# Mutating a minibinder against a COQ10 START domain protein

The target was the coenzyme Q-binding protein COQ10 START domain-containing protein, and the sequence used may represent just one domain of it.

Target sequence: MRPVEYRFSTIWRIDAPVQDVWAAIQDSARWPEWWHNVERVDQLDAGSDQGVGAVQRYTWKGWLPYRLVFDMRVTRVEPLVALEGEATGDVEGAGRWSFSTGGHNLTVVRYDWCVRTNRTWMNALAPLLRPVFQWNHDAVMREGGAALARRLACASS

The site comprised a largely hydrophobic helical stretch from Thr120 to Trp135, the adjoining loop residue Arg119, and a separate loop running from Trp63 to Tyr66.

The starting binder, 70 residues long, was: SERERRRAEATLAFLRGFLRALRAYQAGARRKNAEEGATEEDLEDDDLQSRWIPWLERMRRLTEAWLAAN

Predicted structure:
């Protein structure tokens, strides 16, 4: 039986310089300070060469009745342009952050997340679960975008 | 509020259907376990039974109560 893949894409428009947005997203150990859906981030491996090979364990809490725990290995770092990683654990797949400027003091962030679950019942009921997981993912990302904007506005002042 | 009511009715129909599908899945898994013994699905079934189904039943009950009040 093939695992069902879920593909999510999110756009954030943040009123801050790309350097500040990049630094905040790259520093995932501090995400729990501003992104309430991120319960915990543990660094398991520091990696080398601009952070490639680094491994962090994320514990997420969304609006659904479970905690999501997975390890993200950084596979590509293009400073101020892109961050990519591969996930293993409760979900398996890949994530990519993309950064661009929308003008002076405006950063556009795209997050692409493609994952599958190993839970058999979730794969069996995927047609019913897709809108639920889509809603949950969108809600978590909306909270993150709003919180990051607030954090960077406060840090500037 | 007419728009909100229509959304609540659709939500309720979805929750009822989802719970029925989960119980059918559980019935099939229980039959398989009886034939083959415990599997990784037993752990998923425990999490499904202890967390997911109670949460879905709560959401169903809340939606029903809202519709009765509105």
């Amino acid at each position: 039986m093939r695992p069902v893949e879920y593909r999510f894409s999110t756009i954030w428009r943040i009123d801050a310089p790309v350097q500040d947005v990049w630094a905040a997203i790259q520093d995932s150990a501090r995400w729990p300070e501003w992104w309430h859906n991120v319960e915990r981030v543990d660094q398991l491996d520091a990696g080398s060469d601009q952070g490639v090979g680094a491994v962090q364990r994320y514990t997420w809490k969304g609006w659904l009745p479970y905690r999501l725990v997975f390890d993200m290995r950084v596979t590509r770092v293009e400073p101020l342009v892109a961050l990519e990683g591969e996930a293993t654990g409760d979900v398996e797949g890949a994530g990519r952050w993309s950064f661009s400027t929308g003008g002076h003091n405006l950063t556009v962030v795209r997050y692409d997340w493609c994952v599958r679950t190993n839970r058999t019942w979730m794969n069996a009921l995927a047609p019913l679960l897709r809108p639920v997981f889509q809603w949950n993912h969108d809600a978590v990302m909306r909270e993150g975008g709003a919180a990051l904007a607030r954090r960077l506005a406060c840090a500037s002042s | 509020s007419e728009r909100e009511r229509r959304r609540a009715e659709a939500t309720l129909a979805f929750l009822r259907g989802f719970l029925r599908a989960l119980r059918a899945y559980q019935a099939g898994a229980r039959r398989k376990n009886a034939e083959e013994g415990a599997t990784e699905e037993d752990l998923e079934d425990d999490d499904l039974q202890s967390r997911w189904i109670p949460w879905l039943e709560r959401m169903r009950r809340l939606t029903e109560a809202w519709l009765a009040a509105n």

This design could not be placed on the target with confidence. All structures and effects on binding described here were computed by structure prediction, and none was measured at the bench. Each step mutated the current lead and was judged against it.

1. W52F, in the binder's second helix, ranked lower than the starting design. The mutation shrank an aromatic ring and removed a hydrogen-bond donor, but neither version had a reliable placement, so no particular contact could be blamed.

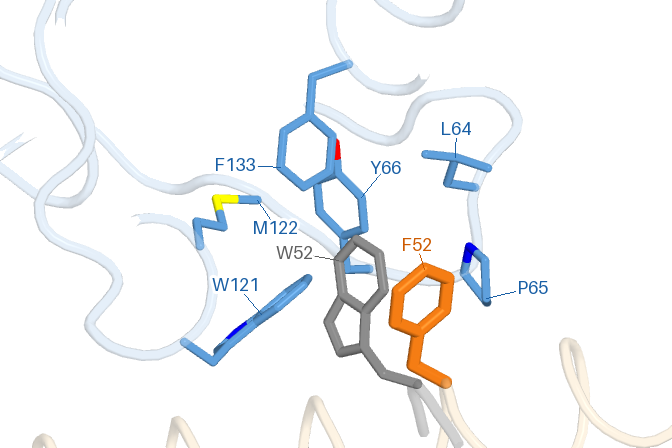
W52F is shown near target Leu64, Pro65, Tyr66, Trp121 and Phe133, with the old side chain gray, the new one orange and target residues blue. In every panel, a dashed line is a polar contact in that particular model; only those that persist from model to model count as bonds in the text.

2. L22Q in the first helix, paired with L48A in the second, was predicted to be damaging. Both mutations gave up hydrophobic surface, which may have mattered for folding or for recognition. The binding mode remained uncertain, and their effects could not be separated.

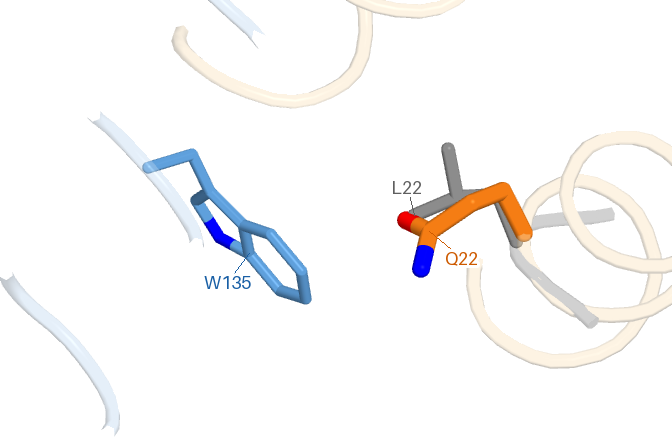
L22Q is shown near target Trp135, with the old binder laid onto the new pose.

3. Q49R, in the second helix, was predicted to be tolerated, ranking about level with the current lead. Exchanging a neutral amide for a longer, positively charged side chain left the placement unresolved, and the starting design was retained.

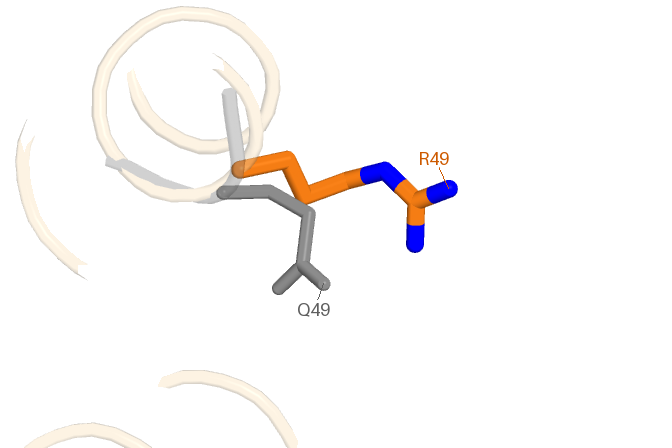
Q49R is shown with no target residue close enough to be drawn.

4. Combining G28A in the first helix with W52F gave a design that ranked lower. Alanine generally suits a helix better than glycine, but any such benefit did not make up for the phenylalanine mutation. There was again no dependable interface to inspect.

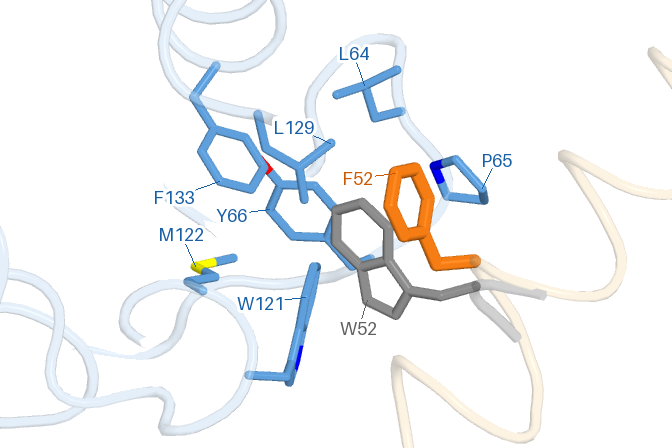
W52F is shown among target Leu64, Pro65, Tyr66, Trp121, Leu129 and Phe133.

5. The first-helix mutation F18Y was predicted to be damaging. It added a hydroxyl group, which is costly to bury without a hydrogen-bond partner. That explanation was only a possibility, since neither design settled convincingly on the target.

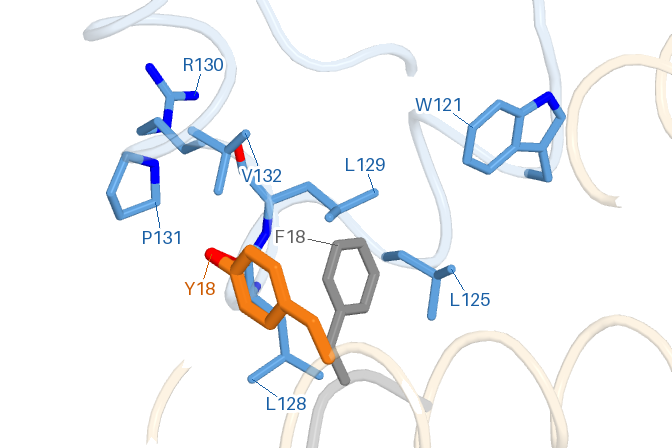
F18Y is shown with target Trp121, Leu125, Leu128, Leu129 and Val132.

6. E44D, in the second helix, ranked higher and became the current lead. The binder now had a credible pose, in which its Asp44 hydrogen-bonded to the backbone of target Thr120. Aspartate kept the negative charge on a side chain one methylene shorter, and in this background it may have helped locate the binder at the start of the target's helical stretch.

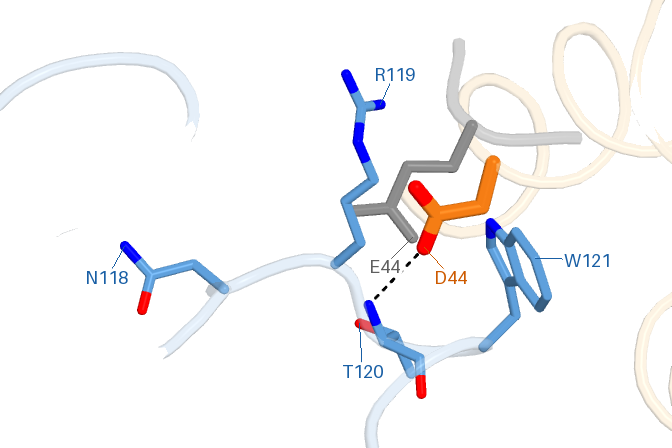
E44D is shown beside target Asn118, Arg119, Thr120 and Trp121.

7. R51W, in the second helix, was predicted to be severely damaging. Binder Arg51 had only grazed target Pro65, yet with tryptophan there the placement became unreliable. So slight a contact did not explain the loss; the bulky ring or the missing charge may have disturbed the binder itself.

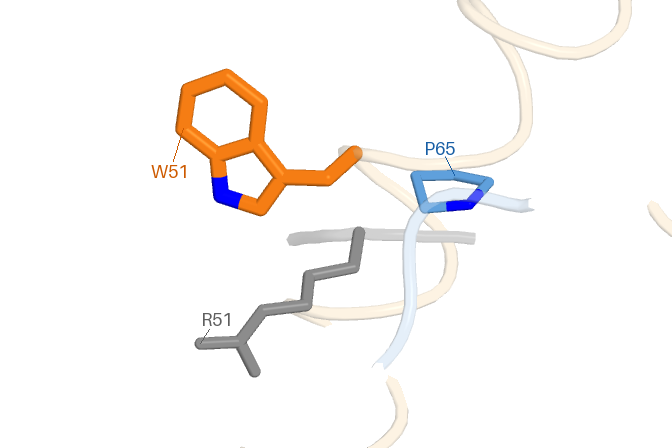
R51W is shown next to target Pro65.

8. With D44V, the design ranked lower. The hydrogen bond from binder Asp44 to the backbone of target Thr120 disappeared, and valine found no lasting contact in its place. A polar group seemed useful here, although valine's poor fit to helices could also have contributed.

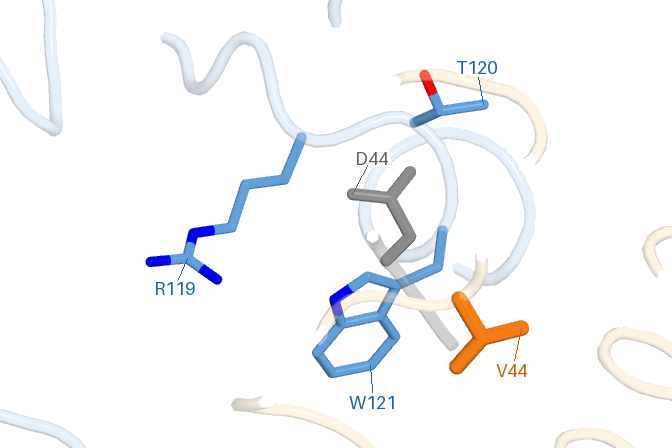
D44V is shown alongside target Arg119, Thr120 and Trp121.

9. Y25K, in the first helix, ranked far lower. Binder Tyr25 had rested against target Trp121 and Ala124, whereas the lysine variant had no trustworthy binding mode. A flexible, charged chain was probably a poor substitute for a broad ring on this nonpolar surface.

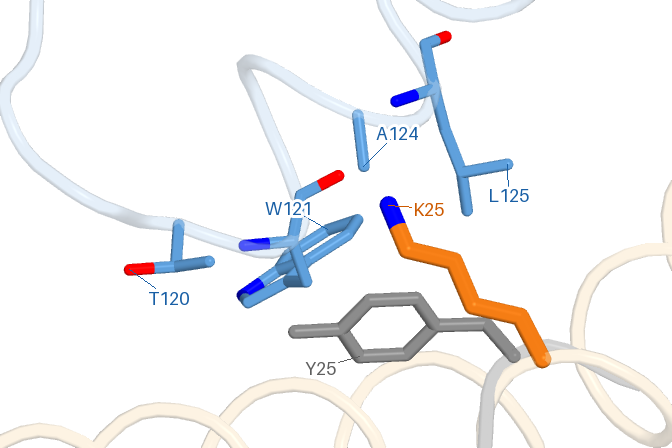
Y25K is shown near target Thr120, Trp121, Ala124 and Leu125, with the variant laid onto the earlier design's pose.

10. Together, L22I and W52F were predicted to be strongly damaging. Binder Leu22 had touched target Trp121 and Leu125, while binder Trp52 had bridged the target's Leu64, Pro65 and Tyr66 to its helical Trp121, Met122, Leu129 and Phe133. The double mutant lost its defined pose. A smaller ring might not span that gap, consistent with step 1, but isoleucine's different branching could have shared the blame.

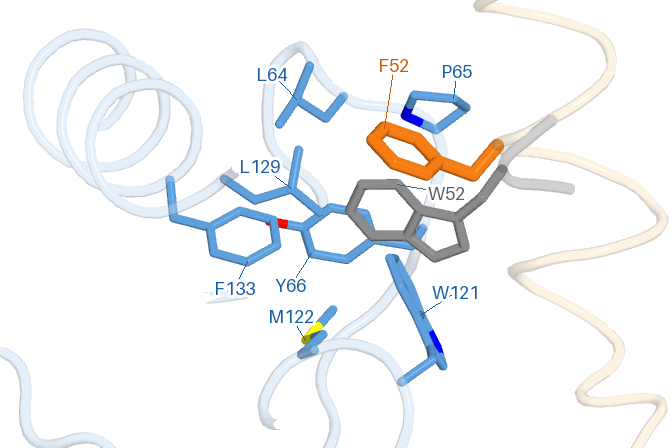
W52F is shown with target Leu64, Pro65, Tyr66, Trp121, Met122, Leu129 and Phe133.

11. F14H in the first helix and E40R in the second were jointly predicted to be advantageous, and both entered the current lead alongside Asp44. Binder Phe14 had lain against target Leu128, Pro131 and Val132. Histidine gave up Val132, kept the others and added a hydrogen bond to the Leu128 backbone, while binder Trp55 gained contact with target Trp135. Neither glutamate nor arginine at binder position 40 engaged the target steadily. The new hydrogen bond was thus a plausible explanation, but a contribution from the charge reversal could not be excluded.

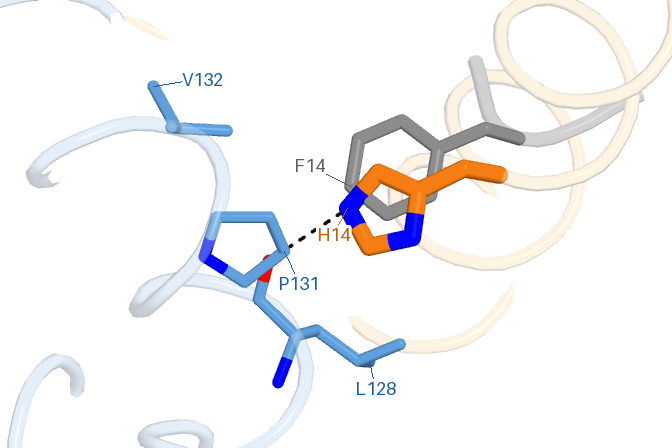
F14H is shown beside target Leu128, Pro131 and Val132.

12. Y25H ranked lower than this new lead. Histidine preserved the tyrosine's contact with target Trp121 but no longer reached Ala124, and binder Phe18 picked up target Leu125. Taken with the lysine result, this suggested that position 25 benefited from a larger, less polar ring.

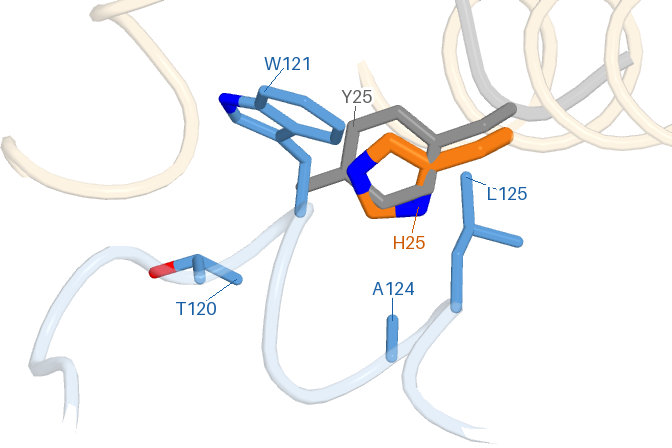
Y25H is shown with target Thr120, Trp121, Ala124 and Leu125.

13. The mutation F18W was predicted to be highly damaging. Binder Phe18 had nestled among target Trp121, Leu128, Leu129 and Val132, and the tryptophan variant could not be positioned reliably. The larger indole probably did not fit the space between these hydrophobic side chains.

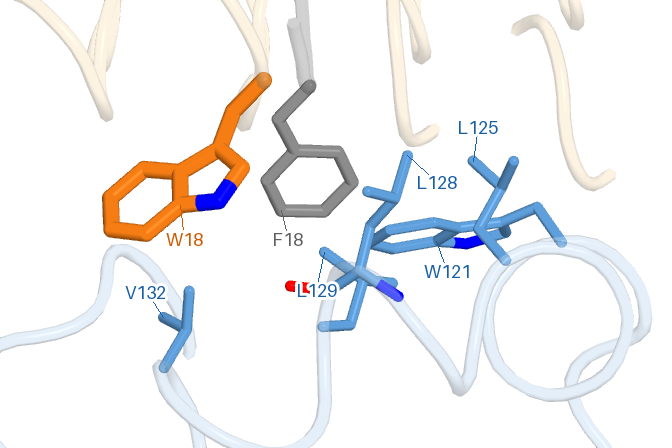
F18W is shown among target Trp121, Leu125, Leu128, Leu129 and Val132.

14. D44E, restoring the original glutamate, ranked far higher and became the current lead. By then binder Asp44 lay against target Trp121 and hydrogen-bonded to its backbone; Glu44 merely brushed target Arg119. Elsewhere, binder Leu48 gained target Tyr66 and Arg119, and binder Gln49 gained Trp121. The binder also lost its Asp47 salt bridge to target Arg119, its Tyr25 contact with Ala124 and its Trp52 contact with Met122. Releasing the aspartate's hold may have let the second helix seat better. Since the opposite mutation had helped in step 6, the preference apparently depended on whether His14 and Arg40 were present.

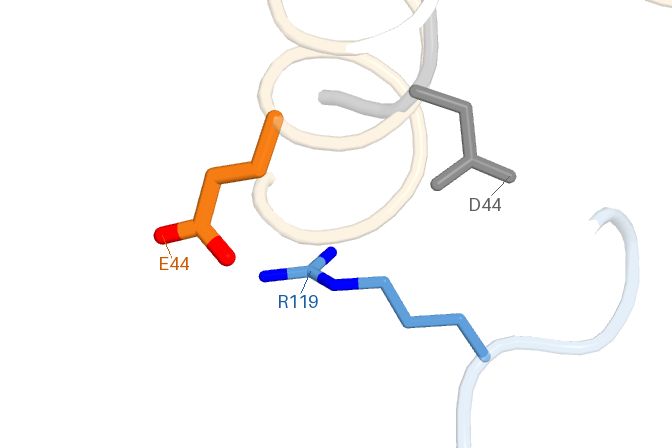
D44E is shown near target Arg119, with the old binder laid onto the new pose.

15. H14L with A21M, both in the first helix, ranked far lower. Binder His14 had contacted target Leu128 and Pro131 and hydrogen-bonded to the Leu128 backbone, while binder Ala21 had only skimmed target Leu125 and Leu128. No convincing pose survived. Losing the hydrogen bond, crowding the interface with methionine, or both could have been responsible.

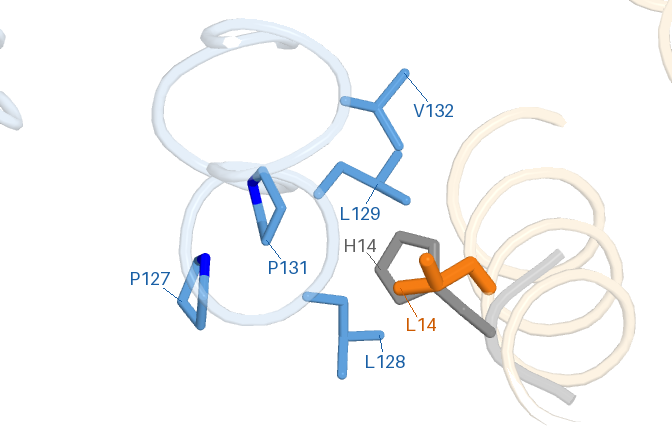
H14L is shown with target Pro127, Leu128, Leu129, Pro131 and Val132.

16. On its own, A21F was predicted to be very damaging. The alanine's light contact with target Leu125 and Leu128 gave way to an uncertain placement of the whole binder. What looked like spare room was more likely a close approach between helices, with too little space for a phenyl ring.

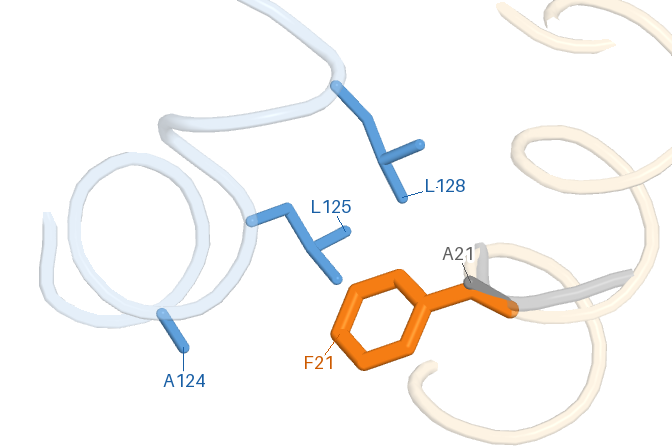
A21F is shown near target Ala124, Leu125 and Leu128, with the variant laid onto the earlier design's pose.

17. F18V ranked far lower. Binder Phe18 had reached target Leu128, Leu129 and Val132, but valine retained only Leu128. Binder Asp45 also lost its salt bridge to target Arg119 and its contact with Trp121, and binder Leu48 left target Tyr66. New contacts from binder Tyr25, Arg40 and Glu44, to target Ala124, the Asn118 backbone and Arg119 respectively, did not compensate. Valine seemed too small to fill the hydrophobic patch, allowing the interface to shift.

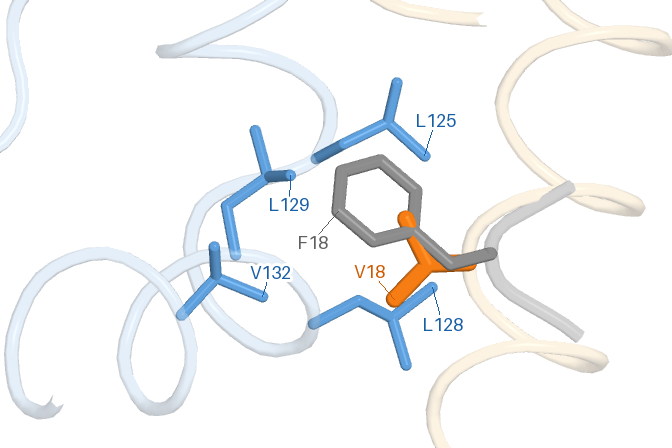
F18V is shown among target Leu125, Leu128, Leu129 and Val132.

18. H14I was predicted to be severely damaging. Isoleucine's side chain could not reproduce the histidine's hydrogen bond to the backbone of target Leu128, and the binder no longer had a well-defined position. With no accompanying mutation, this supported the inference that position 14 benefited from a polar ring more than from hydrophobic bulk.

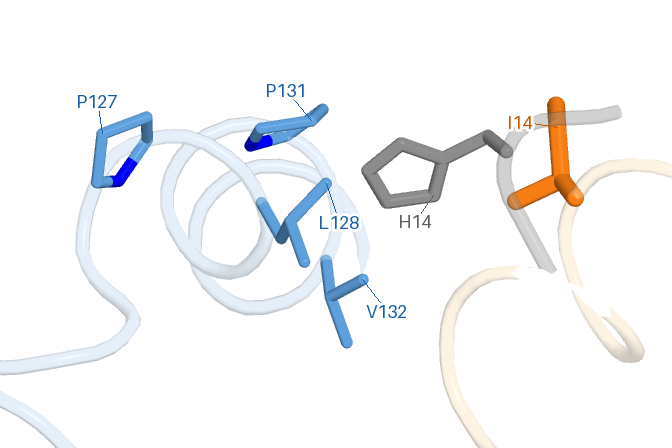
H14I is shown beside target Pro127, Leu128, Pro131 and Val132.

The best design overall came from step 14 and ranked far higher than the start, with a confidently predicted interface. Because position 44 had reverted, it carried only F14H and E40R.

Final sequence: SERERRRAEATLAHLRGFLRALRAYQAGARRKNAEEGATREDLEDDDLQSRWIPWLERMRRLTEAWLAAN

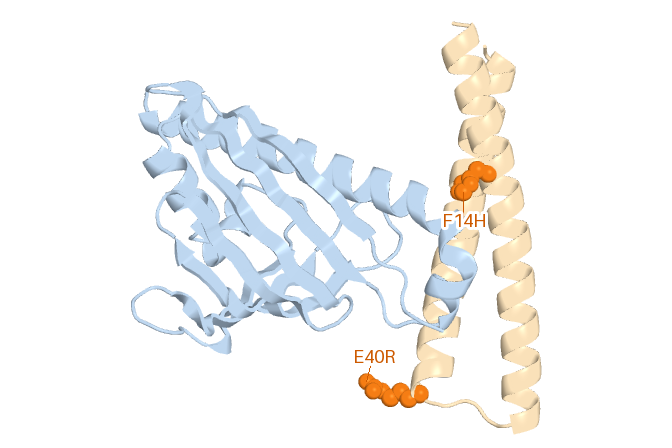
The final complex is shown with the target pale blue, the binder pale orange and the side chains changed by F14H and E40R as orange spheres.

The predictions favored a binder that covered the target's hydrophobic helical stretch with one helix and reached its neighboring loop with another. On the binder's first helix, His14 combined ring packing with a hydrogen bond to the backbone of target Leu128. Binder Phe18 suited target Leu128, Leu129 and Val132, and larger, smaller and more polar replacements all ranked lower. Binder Leu22 and Tyr25 supplied an aliphatic chain and a broad ring against target Trp121, although Leu22 was never mutated alone.

On the second helix, the preferred residue at position 52 was tryptophan, whose large ring spanned both parts of the site. Binder Trp55, never mutated, hydrogen-bonded to the backbone of target Trp63 and lay against Leu64, Pro65, Val132 and Trp135. Binder Asp45, Leu48 and Gln49 gathered around target Trp121, with the acidic Asp45 also pairing with target Arg119. Position 44 did best with an acidic side chain, specifically glutamate once His14 and Arg40 were in place.

The predictions argued against aliphatic residues at binder position 14, bulk at 21, lysine or histidine at 25, valine at 44, tryptophan at 51 and a smaller ring at 52. Even on so hydrophobic a site, they favored closely fitted side chains and well-placed polar groups over simply adding nonpolar surface.